Building a minibinder along the helices of DAD2

A phenylalanine near the end of a long helix is the landmark of this site on DAD2, an outer kinetochore protein from Fusarium. From it a strip of aliphatic side chains runs back along the helix, bordered by charged residues. Our 89-residue minibinder lies against this strip and the neighbouring helices, using its own first and third helices. Every structure and outcome here is a computational prediction, and no binding has been measured.

The target sequence is MTPQDTSKTVNSLTIEIGLLKEDIEKQNARLLASKALLEEIMDIIRITTKTADLFKRQSINAESVWASFWGILKECDESIFEMDSVGSGDI

The starting binder is PSDEQRVLMIALSIYRGYLNFVLENYPGLSPSLKSEAYETIRAINIAIRTGASASELRRLKKRVKSLIRKIIREAEENEKKAKKKKKRR

A model of the two together, with the target as the first chain:
């Protein structure tokens, strides 16, 4: 292997390492975002439970509280799923 | 938008739904909290429409969660007042 061949190989590997580092950073950012979303979902469940209990004690329809939040959450999930399906086909 | 922005916009949409539900279904909400809820919903709508930065979305999230705590606290206080009034009659 000539010095020139080694230099081309090192240059190619350097470029590939840079691209892989960029991909890792993107995946890490996505993982952190997913974790943050799960934390928000846990918070909304806690808030919804508290509100449902409170409305039930005041004779306000508590099922309507849960139905409203689950409907919004389901709509958001469908939007995320649809975007991911298109993105997956594009990768 | 960034992944953080997308997550924050989803979270804000859920909290907006909560505020709309309370405004429509809880008559005991004080005029001051009612006004704050409408202004917060408006701020969320503008932030999502204009693609606000992650920093701005984080501040708005803190604002809306603080408002939700105030709403729950007021509803608890109203329940206690109603129980005391009933007991004295």
């Amino acid at each position: 292997m000539t010095p020139q061949d080694t230099s081309k190989t090192v240059n190619s590997l350097t470029i590939e390492i840079g691209l892989l580092k960029e991909d890792i950073e993107k995946q890490n950012a996505r993982l952190l975002a997913s974790k943050a979303l799960l934390e928000e979902i846990m918070d909304i469940i806690r808030i919804t439970t508290k509100t449902a209990d409170l409305f039930k004690r005041q004779s306000i329809n508590a099922e309507s509280v849960w139905a409203s939040f689950w409907g919004i959450l389901k709509e958001c999930d469908e939007s995320i799923f649809e975007m991911d399906s298109v993105g997956s086909g594009d990768i | 938008p960034s992944d953080e922005q997308r997550v924050l916009m989803i979270a804000l949409s859920i909290y907006r739904g909560y505020l709309n539900f309370v405004l429509e279904n809880y008559p005991g909400l004080s005029p001051s909290l009612k006004s704050e809820a409408y202004e917060t919903i408006r701020a969320i709508n503008i932030a999502i429409r204009t693609g606000a930065s992650a920093s701005e979305l984080r501040r708005l999230k803190k604002r809306v969660k603080s408002l939700i705590r105030k709403i729950i606290r007021e509803a608890e206080e109203n329940e206690k007042k109603a129980k005391k009034k009933k007991k004295r009659r």

Each step makes substitutions in the template, meaning the best design so far. Substituted residues always belong to the binder.

We begin with I14L, in the middle of the first helix, where isoleucine rests on the target's I44, I72 and C76. The variant scores above the starting design and becomes the template. Leucine keeps the target's I44 and I72 and trades C76 for L73, while the binder's Y15 gains a hydrogen bond to the target's D43. Branching farther from the backbone probably suits this hydrophobic patch better.

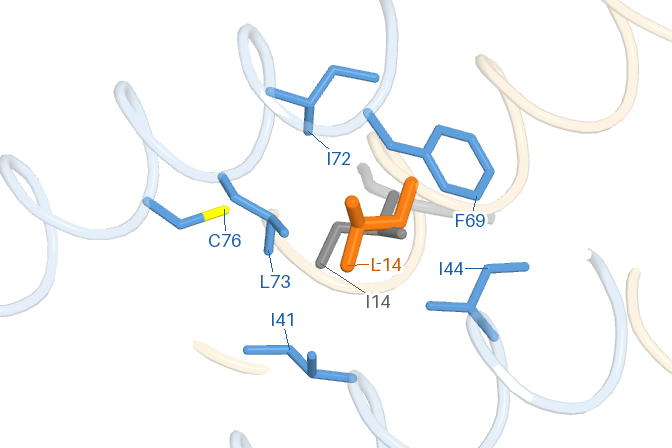
I14L beside the target's I44, I72, L73 and C76, with the old side chain gray, the new one orange and target residues blue. Dashes in these pictures mark polar contacts in a single prediction; some don't hold up in repeat predictions, and the text doesn't count them.

Next come Y18L and A75K. Y18 lies across the target's I44, I47, T48 and T51 and hydrogen-bonds to T51; A75, on the third helix, has a backbone hydrogen bond to the target's Q58. The pair scores far below the template, and no reliable complex is predicted. Losing the tyrosine's ring and hydroxyl is a plausible cause, but the lysine could also contribute.

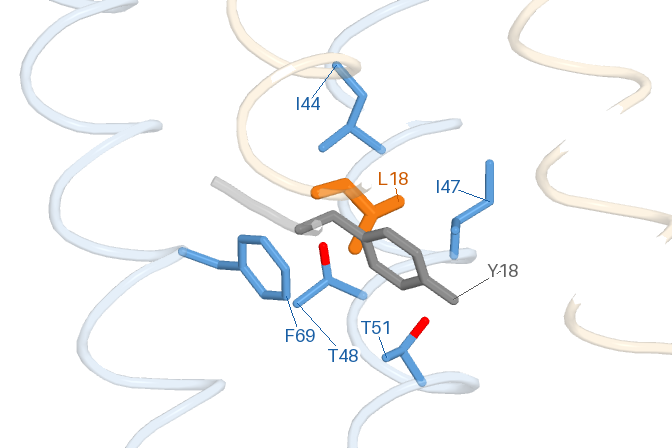
Y18L with the target's I44, I47, T48 and T51.

I10Y, S13W, F21Y and V22W all enlarge the first helix's side chains. On the target, I10 touches L37 and C76, S13 grazes I72, F21 meets F55, A62 and V65, and V22 meets F55. Together they score below the template. The new rings find partners, with Y21 hydrogen-bonding to the target's S64 and W22 reaching T51, L54 and F55. However, the binder's Y15 and Y18 lose their bonds to the target's D43 and T51, so the added bulk may disturb the helix's seating.

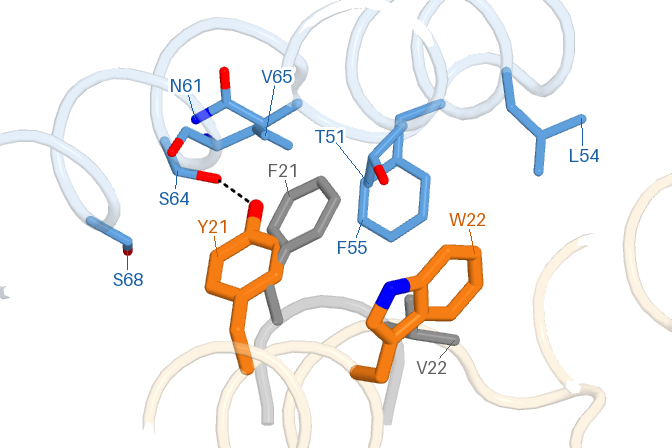
F21Y and V22W among the target's T51, L54, F55, S64 and V65.

The next step combines F21Y, N25Q, E76Y and E79F. F21 sits as before, N25 hardly reaches the target's I60, N61 and S64, and E76 and E79 form salt bridges with the target's K50 and R57 while touching L54 and Q58. This scores below the template. Y21 adds a bond to the backbone of the target's N61, and Q25 stays peripheral. The third helix's new rings touch the target's L54 but cannot replace the salt bridges, which may explain the drop.

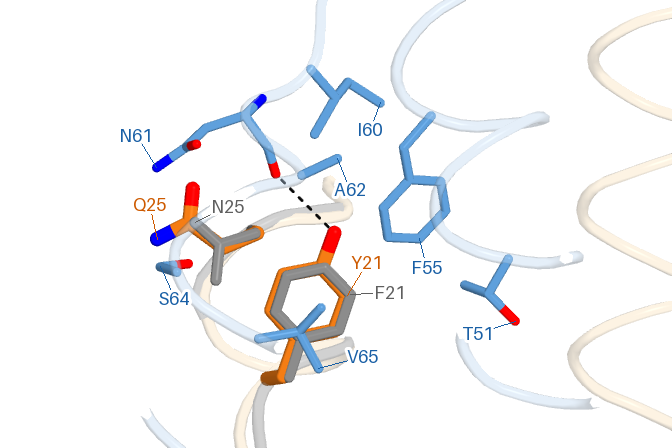
F21Y and N25Q near the target's F55, I60, N61, A62 and V65.

S13W alone replaces the serine that only brushes the target's I72. It scores level with the template and is not kept. Tryptophan lies against the target's I72, E75 and C76, but extra contact at this edge apparently adds little.

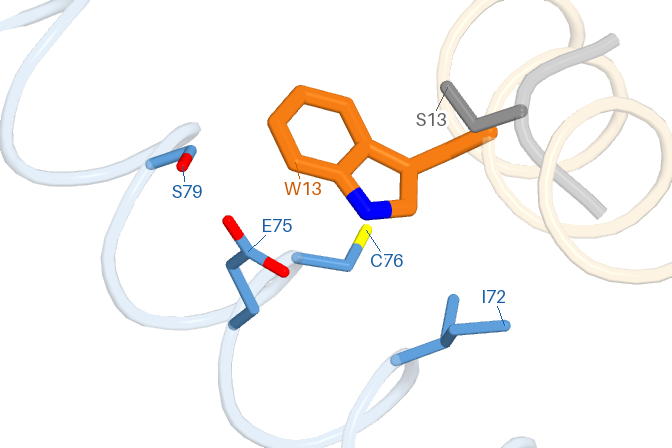
S13W beside the target's I72, E75 and C76.

I10H changes the isoleucine between the target's L37 and C76. Again the score is about even, and the template stays. Histidine keeps only L37, suggesting that this position need not be strictly hydrophobic.

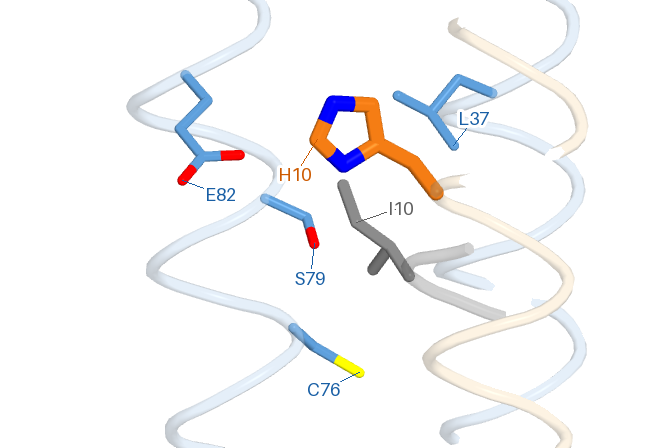
I10H with the target's L37, C76, S79 and E82.

D3L, I10W, Y15N and A75N follow. On the target, D3 touches A33, I10 touches L37 and C76, Y15 lies on I44 and bonds to E40 and D43, and A75 bonds to Q58. The combination scores much the same as the template and is set aside. N15 loses the tyrosine's bonds, while L3 adds the target's A29 and M83, W10 adds I41 and I80, and N75 adds L54. Gains and losses may be cancelling.

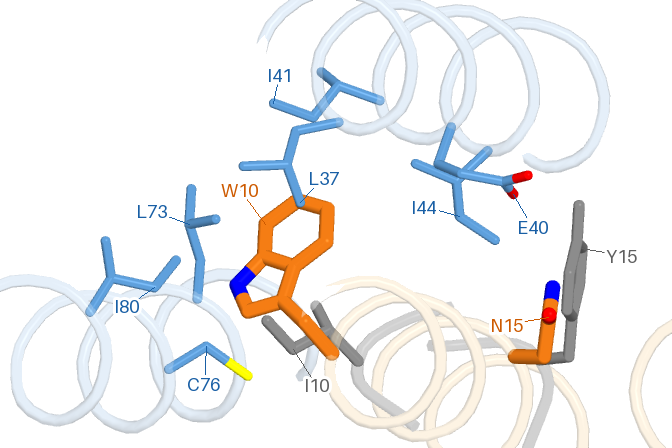
I10W and Y15N with the target's L37, E40, I41, I44 and I80.

Then come I10L, again at the target's L37 and C76, and Y26H, in the loop after the first helix, where tyrosine covers the target's F55 and I60. The result falls below the template. L10 retains only the target's L37, and H26 only F55. Since I10H shed the same contact harmlessly, I suspect the smaller, more polar ring at 26, though neither substitution is isolated.

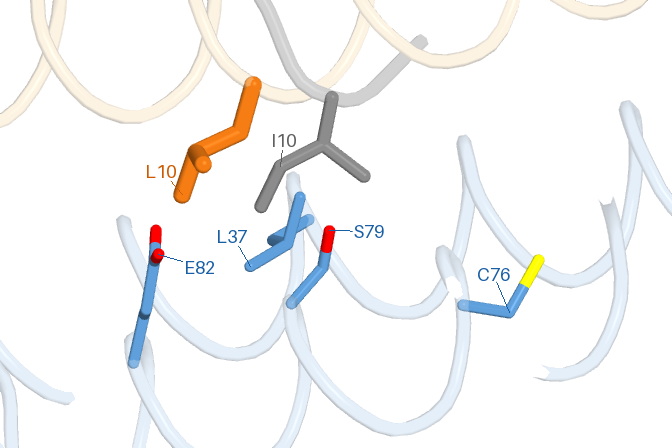
I10L near the target's L37 and C76.

G17F, Y18W, K65Y and E79Y each install a new ring. G17 scarcely meets the target's F69 and I72, Y18 spans its I44 to T51 stretch, and K65 and E79 pair with its D43 and R57. This design scores far below the template. F17 reaches the target's S68 and I72. W18 still bonds to the target's T51 but packs only against I47, and both salt bridges disappear. Poorer central packing and lost charge pairing could each be responsible.

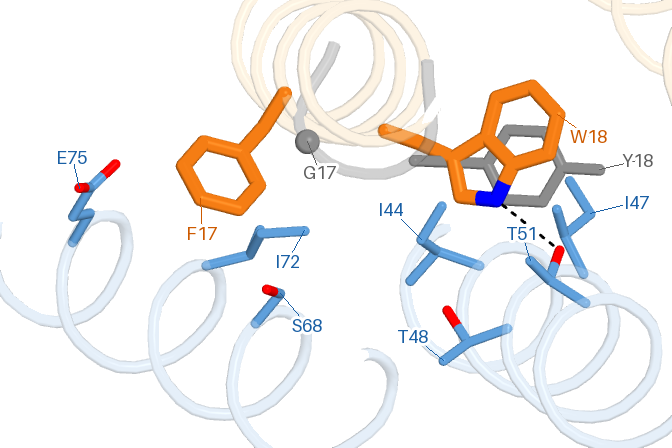
Y18W and G17F among the target's I44, I47, T51, S68 and I72.

V7S and A75I act at opposite ends of the interface. V7 touches the target's A33, A36 and L37, and A75 has its backbone bond to Q58. The pair scores above the template and replaces it. S7 hydrogen-bonds to the backbone of the target's A33, I75 settles against the target's L54 and F55, and the binder's D3 gains a salt bridge to the target's R30. Covering that hydrophobic patch looks useful, although the serine may share the credit.

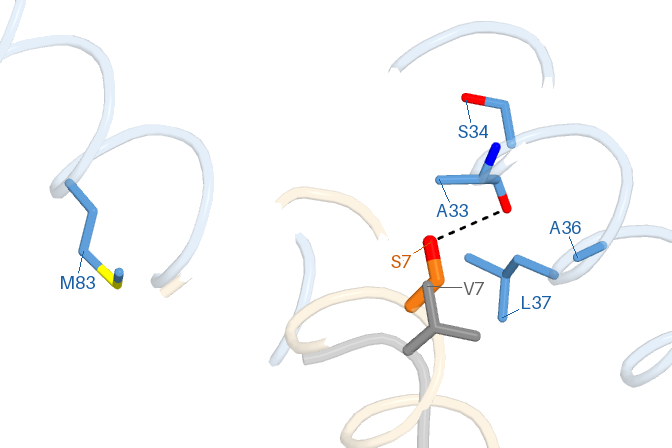
V7S beside the target's A33, A36 and L37.

L14V shortens the leucine, which now contacts the target's I44, F69, I72 and L73. Valine scores below the template. It loses F69 and L73 and touches C76, much as the original isoleucine did. Both of these residues branch next to the backbone, so leucine's shape, beyond its hydrophobicity, seems to matter.

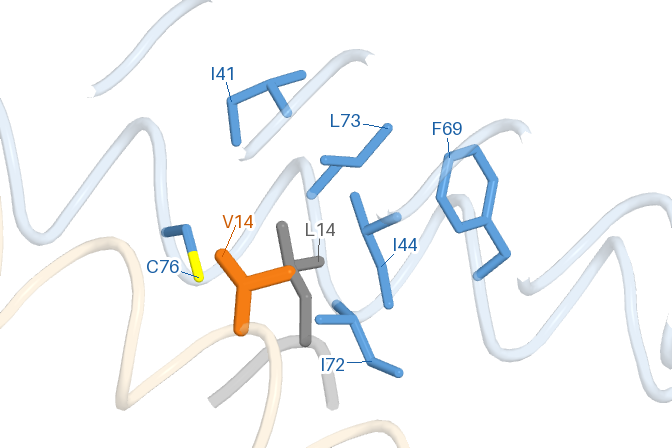
L14V with the target's I44, F69, I72, L73 and C76.

Now take A11G, I72K, E76K and E79A. On the target, A11 meets E40, the binder's I72 meets I47 and K50, E76 pairs with K50 and touches L54, and E79 lies along R57 and Q58. The score lands far below the template's. G11 and K72 make only glancing contact, K76 loses the salt bridge, and A79 keeps just the target's Q58. Lysines facing the target's K50 probably repel it, and glycine may loosen the first helix.

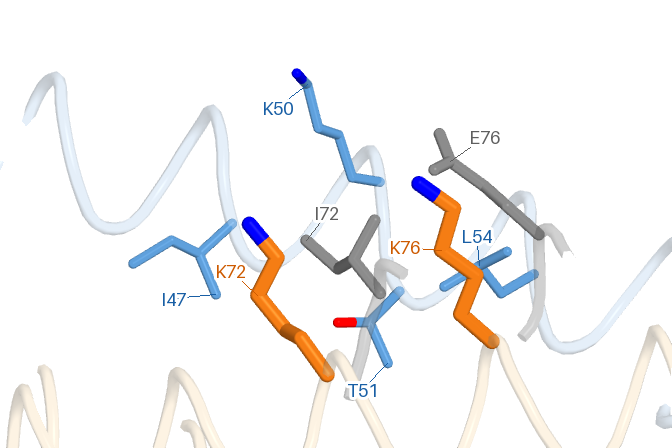
I72K and E76K opposite the target's I47, K50, T51 and L54.

D3Y replaces the aspartate paired with the target's R30. It scores on a par with the template and is not retained. The ring lies along the target's K26, A29 and R30 and hydrogen-bonds to D84, apparently a fair exchange for the salt bridge.

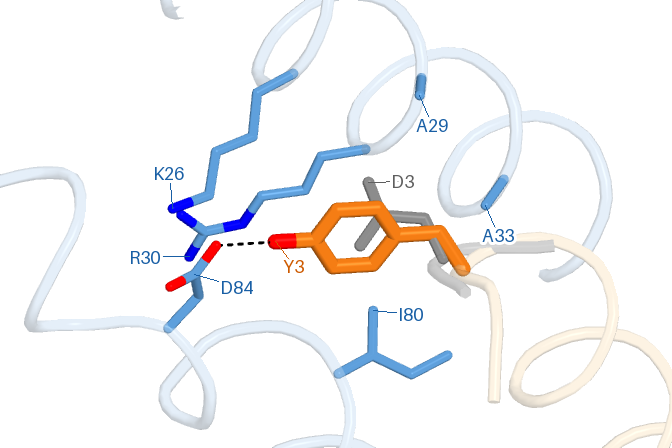
D3Y with the target's K26, A29, R30 and D84.

Y26W enlarges the loop residue over the target's F55 and I60. The score hardly moves, so the template stands. Tryptophan covers the same residues, suggesting that either large ring will serve.

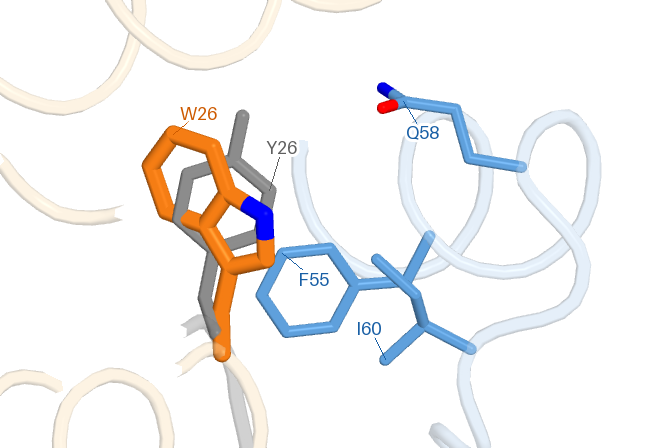
Y26W beside the target's F55, Q58 and I60.

R6W, I10M, A11K and E79Q come next. R6 sits near the target's like-charged R30, I10 touches its L37, C76 and I80, A11 its E40, and E79 its R57 and Q58. The set scores far below the template. The model cannot place this binder confidently, so contacts offer no explanation. One guess is that lysine does not fit the alanine's space.

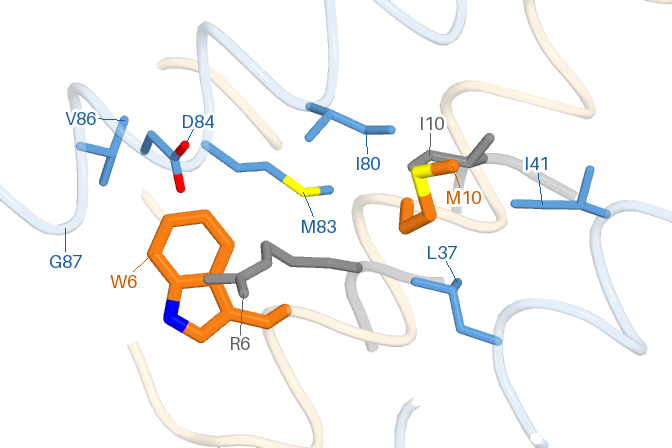
I10M and R6W near the target's L37, I41, I80 and M83.

D3Y returns with I10K, G17S and A82F. D3 pairs with the target's R30, I10 touches its L37, C76 and I80, G17 is barely in reach of its F69 and I72, and A82 has no consistent partner. This scores above the template and is carried forward. Y3 lies along the target's K26, A29 and R30. K10 keeps the target's L37, touches S79 and forms a salt bridge with E82, while S17 bonds to the target's E75 and F82 meets Q58. D3Y alone was neutral, so the gain probably involves the other substitutions, perhaps through those polar contacts.

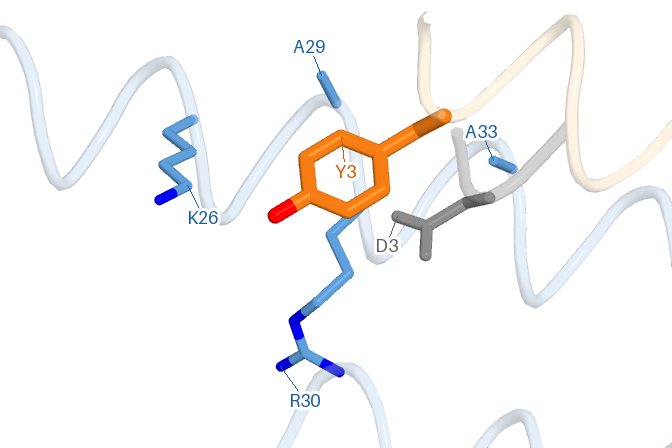
D3Y beside the target's K26, A29, R30 and A33.

That design is the best overall, scoring far above the start with a confidently predicted interface. It carries D3Y, V7S, I10K, I14L, G17S, A75I and A82F.

Its sequence is PSYEQRSLMKALSLYRSYLNFVLENYPGLSPSLKSEAYETIRAINIAIRTGASASELRRLKKRVKSLIRKIIREIEENEKKFKKKKKRR

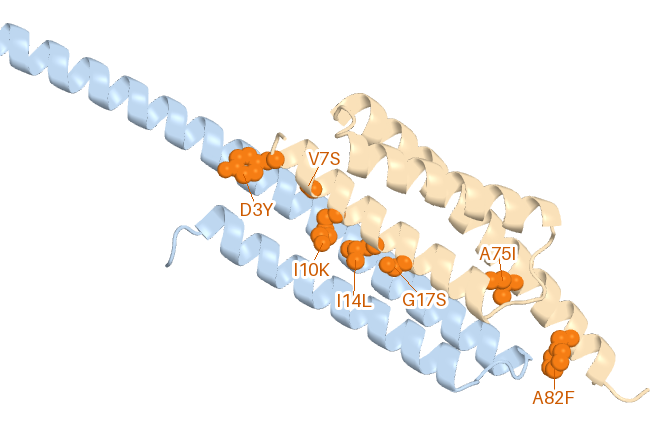
The final complex, with the target pale blue, the binder pale orange and side chains that differ from the start as orange spheres.

The predictions favor a hydrophobic centre with matched polar edges. The clearest preference is leucine at binder position 14, by the target's I44, over isoleucine or valine. They also favor keeping Y18 across the target's I47, T48 and T51, and surrounding the target's F55 with F21, I75 and a large ring at 26. At the edges, the best model sets the binder's K61 and K65 against the target's E40 and D43, E76 against K50, and K10 against E82, with small hydroxyls at binder positions 7 and 17.

Binder positions 3, 10 and 13 tolerate some variety, but extra bulk there brings no predicted gain by itself. The predictions discourage lysines facing the target's K50, rings in place of salt bridges, and replacing the binder's A11, Y18, F21 or E79, though all these warnings come from substitutions made in combination.